Minibinder variants against a SnoaL-like polyketide cyclase

The target was a SnoaL-like polyketide cyclase from Actinomycetes: MNSFVRQILRLWDEPIVDWAAAETAFHAVYADPVVVNDVKLAVPDLVSRALALQETYEGRTTDIIESFESDGRIALAVRMRGRHVGALATPLGPVAPTGRMVEIRVVDLLTVSGGRVTAITTLSDELSLLRQLDAVALI

The starting design was a 66-residue minibinder: PKRYDFPNFSVTAFLPGEKPDSDSPRIQLVIETAPGFDLDNLSVEQFEEFAAGLRQVLRDAGARLQ

This is the structural model for those sequences.
């Protein structure tokens, strides 16, 4: 089943009000370092990213589209929704809050070893997001 | 404007002021795809290819704006 996947989503969706508690919870799920898109990150870096999501999107929710696992690999597709209320870092530079409701599809490919995630490839629908924020137009 | 070519798609990025008859303050993209590379129905592998390439284009375009 996907109880580990639910634990991962809970870590990222729950408000972080106590940094030390969040760090402990992330250490239970993630190796330190963990490789994210070919960059080594420490657990505190992941907690910082989770805080950034919390600050960027109000009322953020995450729904599983599909998940499956085989041989220490997990594929996880999710739909994230929220209202854009904080400054958002993008490849184009920062985008100021727009107040718009957005929906983002994210695909994560996880490598799990020793009961912990050791590597993540994470891809998001950045074009769709930037279009929803009116930062880019397709013509 | 600048064109970026990848194995299964290309992106032409117009910075503000680069497209004739447009005064849009937005970056405007023209995306062309090879047969079988349907942006509305990509496999996970195709999505990885597209996402990585697009991020490269956006980073380069963002740097050119500065």
């Amino acid at each position: 089943m996907n109880s580990f996947v639910r634990q991962i989503l809970r870590l990222w969706d729950e408000p972080i009000v106590d940094w030390a508690a969040a760090e402990t919870a992330f250490h239970a799920v993630y190796a330190d370092p963990v490789v994210v898109n070919d960059v080594k990150l420490a657990v505190p870096d992941l907690v910082s990213r989770a805080l950034a999501l919390q600050e960027t999107y109000e009322g953020r929710t995450t729904d599983i589209i599909e998940s499956f696992e085989s041989d220490g690999r997990i594929a996880l597709a999710v739909r994230m929704r929220g209202r854009h209320v904080g400054a958002l870092a993008t490849p184009l530079g920062p985008v100021a809050p727009t107040g718009r409701m957005v929906e983002i599809r994210v695909v994560d490919l996880l490598t799990v070893s020793g009961g912990r995630v050791t590597a993540i490839t994470t891809l998001s629908d950045e074009l769709s997001l930037l279009r929803q924020l009116d930062a880019v137009a397709l013509i | 404007p600048k064109r970026y070519d990848f194995p299964n798609f290309s992106v032409t990025a117009f910075l503000p002021g680069e497209k004739p008859d447009s005064d849009s303050p937005r970056i405007q993209l023209v995306i062309e795809t090879a047969p079988g590379f349907d942006l509305d129905n990509l496999s996970v592998e195709q999505f990885e290819e597209f996402a990585a390439g697009l991020r490269q284009v956006l980073r380069d375009a963002g740097a050119r704006l500065q």

Every structure and every shift in binding described here came from computation, not from measurement.

The first variant changed L to M at position 29, in the binder's third strand, and L to V at position 58, in its helix. The predicted hold on the target was looser. Both sites stayed hydrophobic, with a more flexible side chain at 29 and a shorter, beta-branched one at 58. Neither this variant nor the start could be placed reliably on the target, so contacts offered no explanation, and the start was retained.

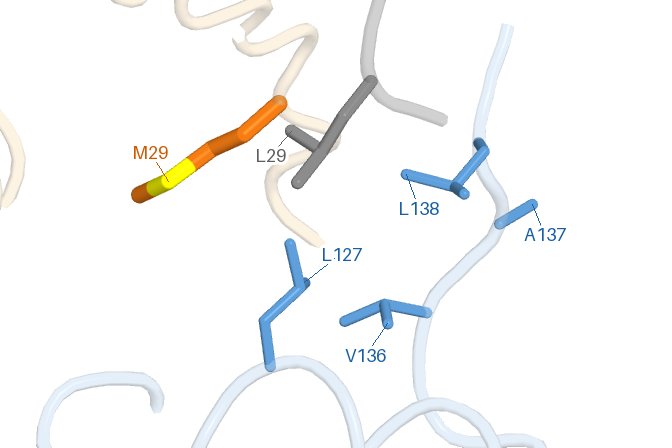
L to M at position 29, with the old side chain in gray, the new one in orange and target L127, V136, A137 and L138 in blue. Here and below, any dashes link polar atoms that lie close in one sampled model; the text counts only contacts that most of the models share.

For L to V at position 29 alone, the predicted call was worse than the start. Valine generally suits a strand but has less reach than leucine. With the binding geometry again uncertain, lost reach was only a possible cause. Leucine stayed.

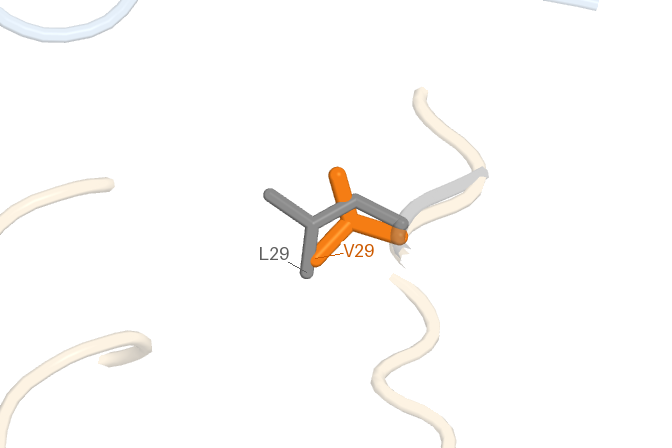
L to V at position 29, with the old binder laid onto the new pose and no target residue near enough to draw.

Given E to I at position 48, in the helix, predicted binding rose sharply. The binder now took up a well-defined position, with I48 against target V107, L109 and L123. These strand residues formed a hydrophobic patch, where burying a charged glutamate would probably have been costly and an aliphatic side chain could fit snugly. This became the best design so far.

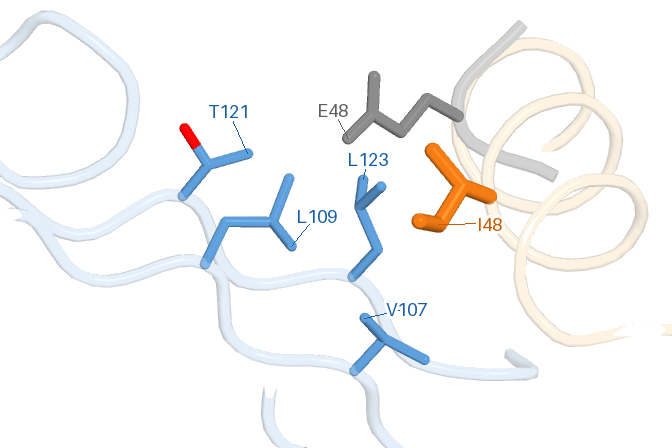
E to I at position 48, with target V107, L109, T121 and L123.

The variant with I to F at position 27 and R to V at position 55 looked, as modelled, like a far worse binder than the best design so far. In its loop, F27 kept isoleucine's contact with target L92 and the backbone hydrogen bond with target A137. On the helix, R55 had formed a hydrogen bond to the backbone of target T122 and a salt bridge with target E126, whereas V55 only grazed E126. Binder F47 also lost target S124. The bulkier ring or valine's poor fit to a helix might have contributed, but the pair could not be separated, and both were dropped.

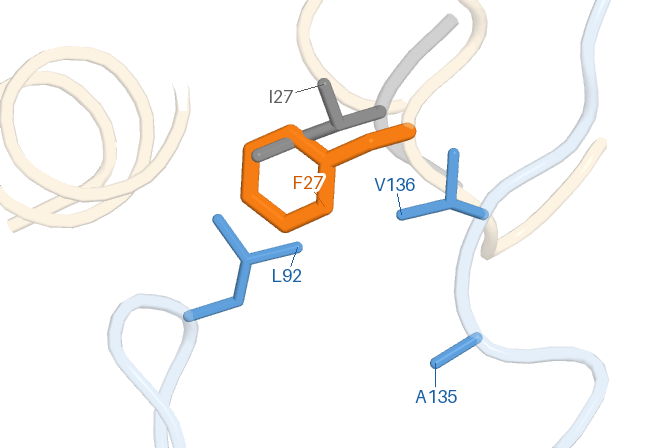
I to F at position 27, with target L92, A135 and V136.

Changing I to Y at position 48 made the predicted hold much looser. Tyrosine kept target L123 and reached T121 but gave up V107 and L109. Along the helix, binder A51 gained target L123, while binder F47, R55 and L58 lost their respective contacts with target S124, T122 and E126. The large, polar-tipped ring apparently fitted the patch badly and shifted the helix. Isoleucine stayed.

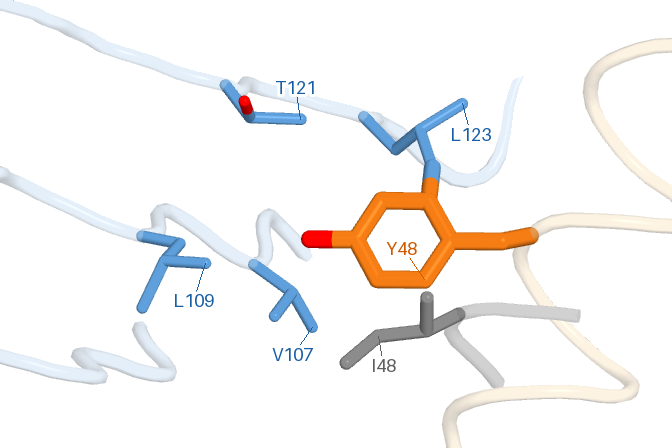
I to Y at position 48, with target V107, L109, T121 and L123.

For R to I at position 55 with L to P at position 58, the computed verdict was far worse. Previously R55 had bonded to target T122 and E126, and L58 had nestled among target P91, L92, E126 and L130. Afterwards no dependable complex emerged. Proline lacks the backbone hydrogen that a helix needs, making it the likelier cause, although it was not tested alone. Neither edit was kept.

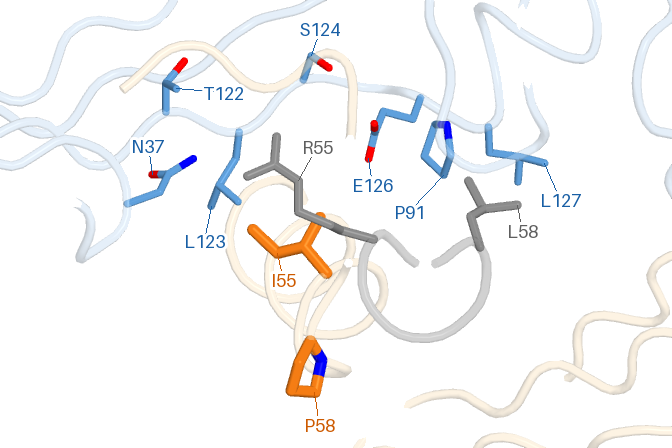
R to I at position 55 and L to P at position 58, laid onto the earlier design's pose, with target residues including P91, T122 and E126.

With Q to V at position 28, in the third strand, predicted binding dropped. Both side chains lay against target I139, so the local contact did not explain the result. The losses were farther away, where binder I48 left target L109 and binder L58 left target E126, suggesting a change in how the helix was seated. Glutamine was retained.

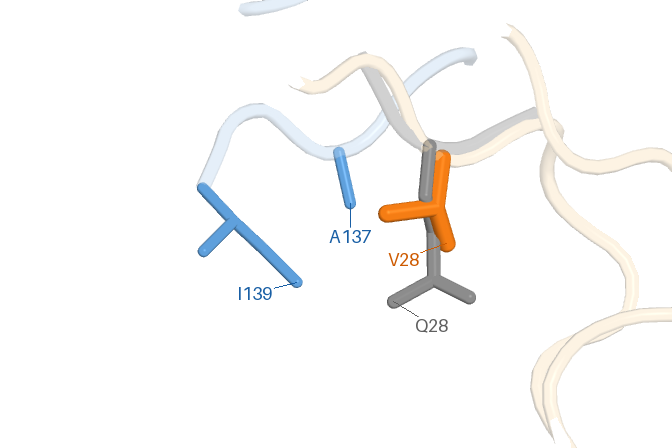
Q to V at position 28, with target A137 and I139.

The variant with R to Q at position 55 was predicted to bind about as well as the best design so far. Glutamine lost both the hydrogen bond to target T122 and the salt bridge with target E126, which it merely brushed. Those polar bonds therefore seemed dispensable, at least with a polar, helix-friendly replacement, and their loss alone was unlikely to explain the earlier paired edits at this site. Arginine stayed.

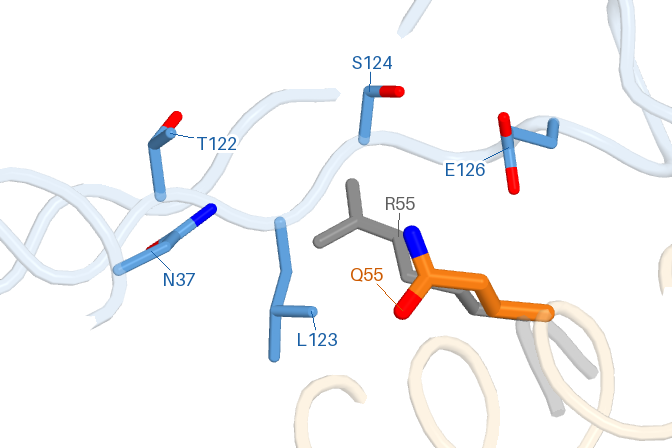
R to Q at position 55, with target N37, T122, L123, S124 and E126.

The next edit was F to E at position 14, in the second strand, and the modelled hold loosened. Phenylalanine had only skimmed target I139, and glutamate made no lasting contact. Binder K19 also lost target I139, and binder L58 lost target E126. The ring may have supported neighbouring binder residues in a way that a charged side chain could not. The edit was set aside.

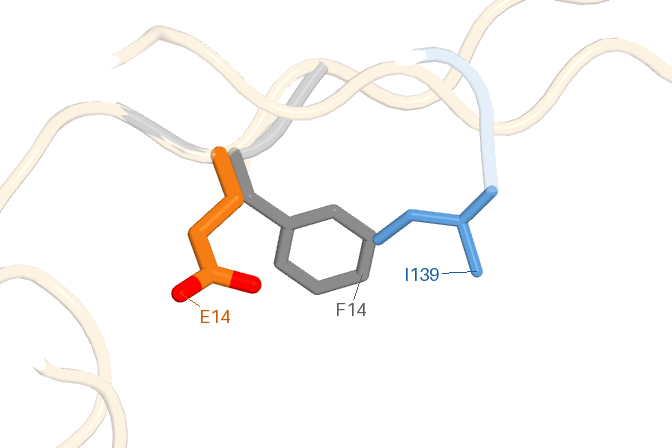
F to E at position 14, with target I139.

For G to I at position 62, late in the helix, the predicted call was far worse. Glycine had sat in light contact with target P91 and L92, and with isoleucine the binder could no longer be placed with confidence. The helix probably passed too close to this target loop to admit a branched side chain. Glycine stayed.

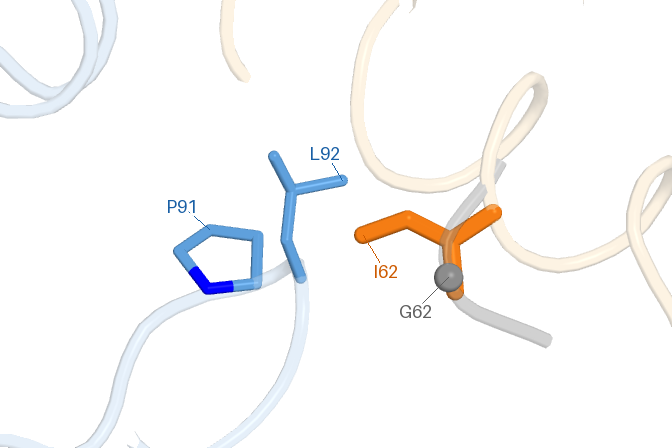
G to I at position 62, with target P91 and L92.

Given F to Y at position 14, predicted binding stayed level. The faint contact with target I139 disappeared, as it had with glutamate, but here without evident cost. This suggested that an aromatic ring at 14 mattered more than touching the target did. Phenylalanine was kept.

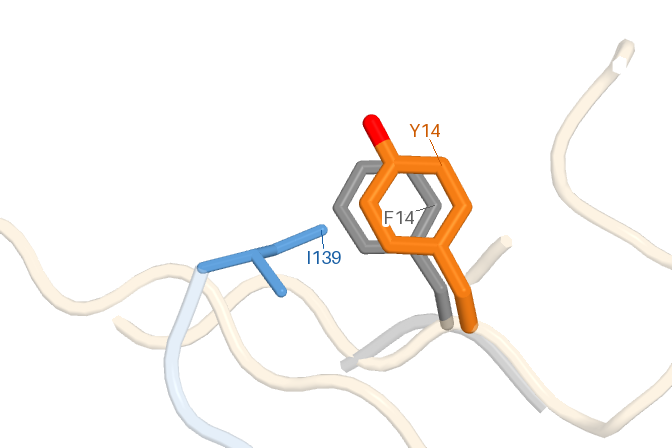
F to Y at position 14, with target I139.

The variant combining I to Y at position 48 with G to V at position 62 looked like a much poorer binder in the prediction. The packing of I48 on target V107, L109 and L123, and the close approach of G62 to target P91 and L92, gave way to an uncertain arrangement. Tyrosine had already been damaging alone, and valine plausibly added crowding, though its share was unknown. Both were discarded.

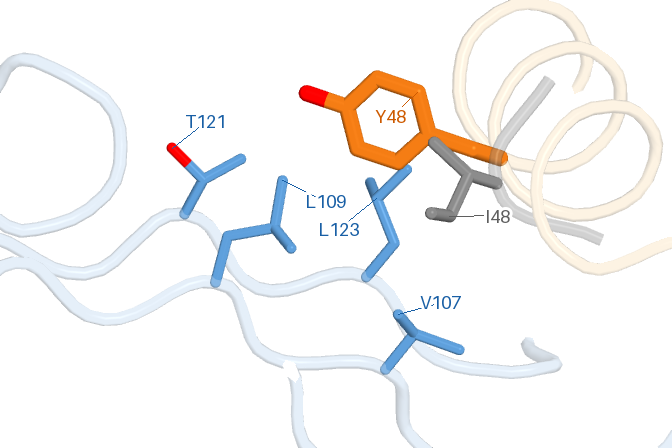
I to Y at position 48 in the paired variant, with target V107, L109, T121 and L123.

Changing I to V at position 27 made the predicted hold much tighter. This loop residue kept its contact with target L92 and its backbone hydrogen bond with target A137, and now also met target V136. Removing one carbon may have let the loop settle closer while remaining hydrophobic, although the new contact alone hardly explained so large a gain. This became the best design so far, carrying V27 and I48.

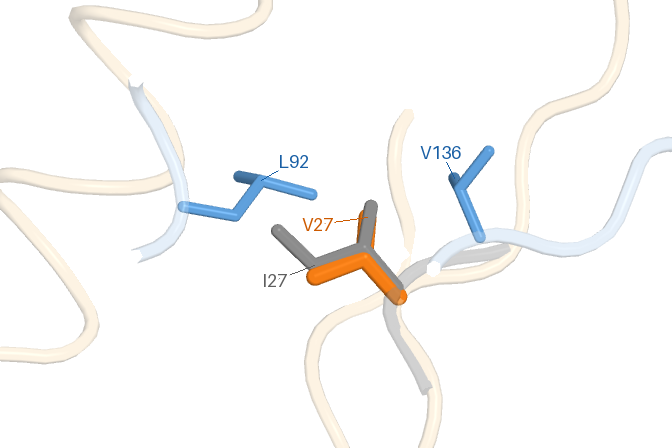
I to V at position 27, with target L92 and V136.

For F to M at position 50 with A to I at position 61, both in the helix, the computed call was no real difference. F50 had rested on target L127, whereas M50 only grazed target D125. I61 turned alanine's light touch on target L92 into full packing. Binder L65 also gained L92, and binder L42 gained a backbone hydrogen bond to target R105. However, binder V27 lost target L92 and V136, and binder L29 lost V136 too. Gains and losses may have cancelled, and neither edit went forward.

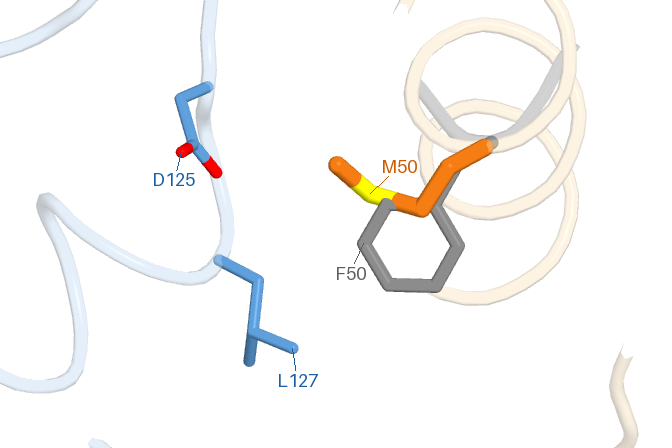
F to M at position 50, with target D125 and L127.

With F to W at position 47, in the helix, predicted binding fell. Phenylalanine had lain across target R105, V107, S124 and D125. Tryptophan kept all but S124 and added a hydrogen bond to D125, yet binder V44 lost target V107 and binder I48 lost target L109. The larger ring seemed to lift its neighbours off the hydrophobic patch, a cost the new bond did not repay. Phenylalanine stayed.

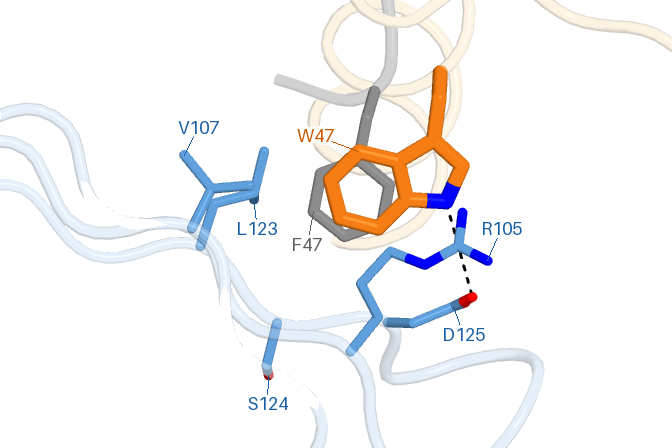
F to W at position 47, with target R105, V107, L123, S124 and D125.

The variant with Q to Y at position 28 was modelled as a worse binder than the best design so far. Tyrosine kept target I139 and added A137, and binder F14 gained target I139. Binder V27 gained a backbone hydrogen bond with target A135 but lost its packing on target V136. Added contacts thus did not ensure a better prediction. As with valine at 28, the edit may have disturbed the fit elsewhere, and it was dropped.

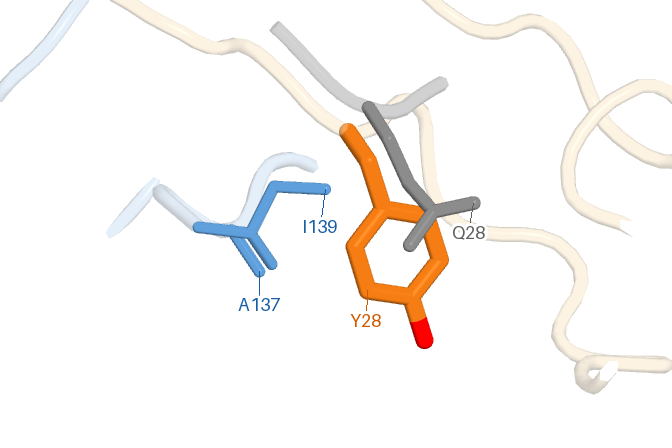
Q to Y at position 28, with target A137 and I139.

The edit S to D at position 24, in a binder loop, tightened the predicted hold. Serine had made no consistent contact, and aspartate only just reached target A137. Nearby, binder R26 moved from target D134 onto V136 and A137, and binder Q28 also gained A137. Since aspartate formed no salt bridge with the target, its benefit was probably indirect, through the shape of the loop. D24 joined the best design so far.

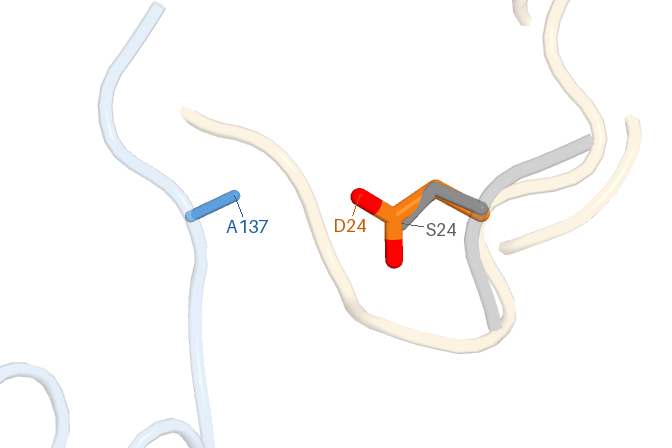
S to D at position 24, with target A137.

For V to L at position 44 with L to F at position 54, both in the helix, the predicted call was better. L44 kept valine's contact with target V107 and extended to F68. F54 kept leucine's contact with target L127 and added E126. Binder I31 also gained target L127, while binder V27 lost target V136. The larger hydrophobic side chains plausibly filled spare room, but neither could be credited alone. Both were kept.

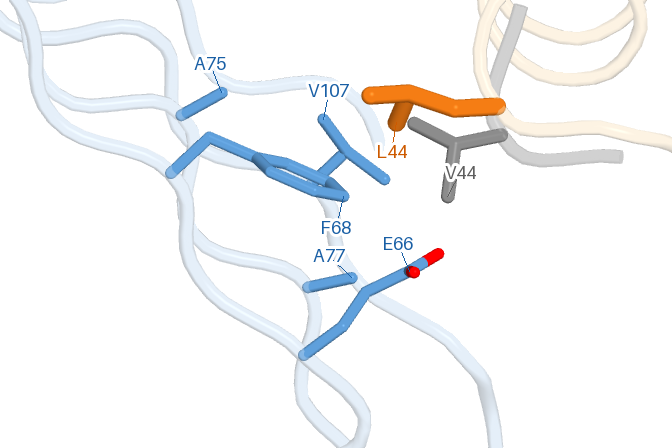
V to L at position 44, with target E66, F68, A75, A77 and V107.

That variant was the best overall, differing from the start at D24, V27, L44, I48 and F54. It had a confidently modelled interface and was predicted to bind far better than the start. Its sequence was: PKRYDFPNFSVTAFLPGEKPDSDDPRVQLVIETAPGFDLDNLSLEQFIEFAAGFRQVLRDAGARLQ

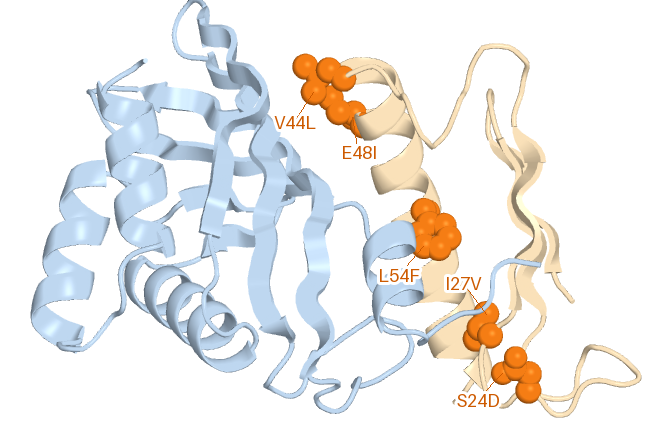
The whole final complex, with the target in pale blue, the binder in pale orange and the side chains that differ from the start as orange spheres.

Overall, the predictions favored a binder that laid a hydrophobic helix face across the target's strands. They preferred isoleucine at 48, against target V107, L109 and L123, and phenylalanine at 47, against target R105, V107, S124 and D125. L44 and F54 helped as a pair. Farther along, binder L58 met target P91, L92, E126 and L130, and glycine at 62 appeared to leave room for the target's loop. Position 55 accepted glutamine as well as arginine, so its salt bridge seemed optional.

The other part of the predicted interface was the binder's loop and third strand, where V27 and L29 made backbone hydrogen bonds along target A137 to I139. Here the predictions favored a small hydrophobic valine at 27, glutamine at 28 and leucine at 29, supported by aspartate at 24 and an aromatic ring at 14. They disfavored glutamate at 14 or 48, tyrosine at 28 or 48, valine at 28 or 29, tryptophan at 47, branched bulk at 62 and probably proline within the helix.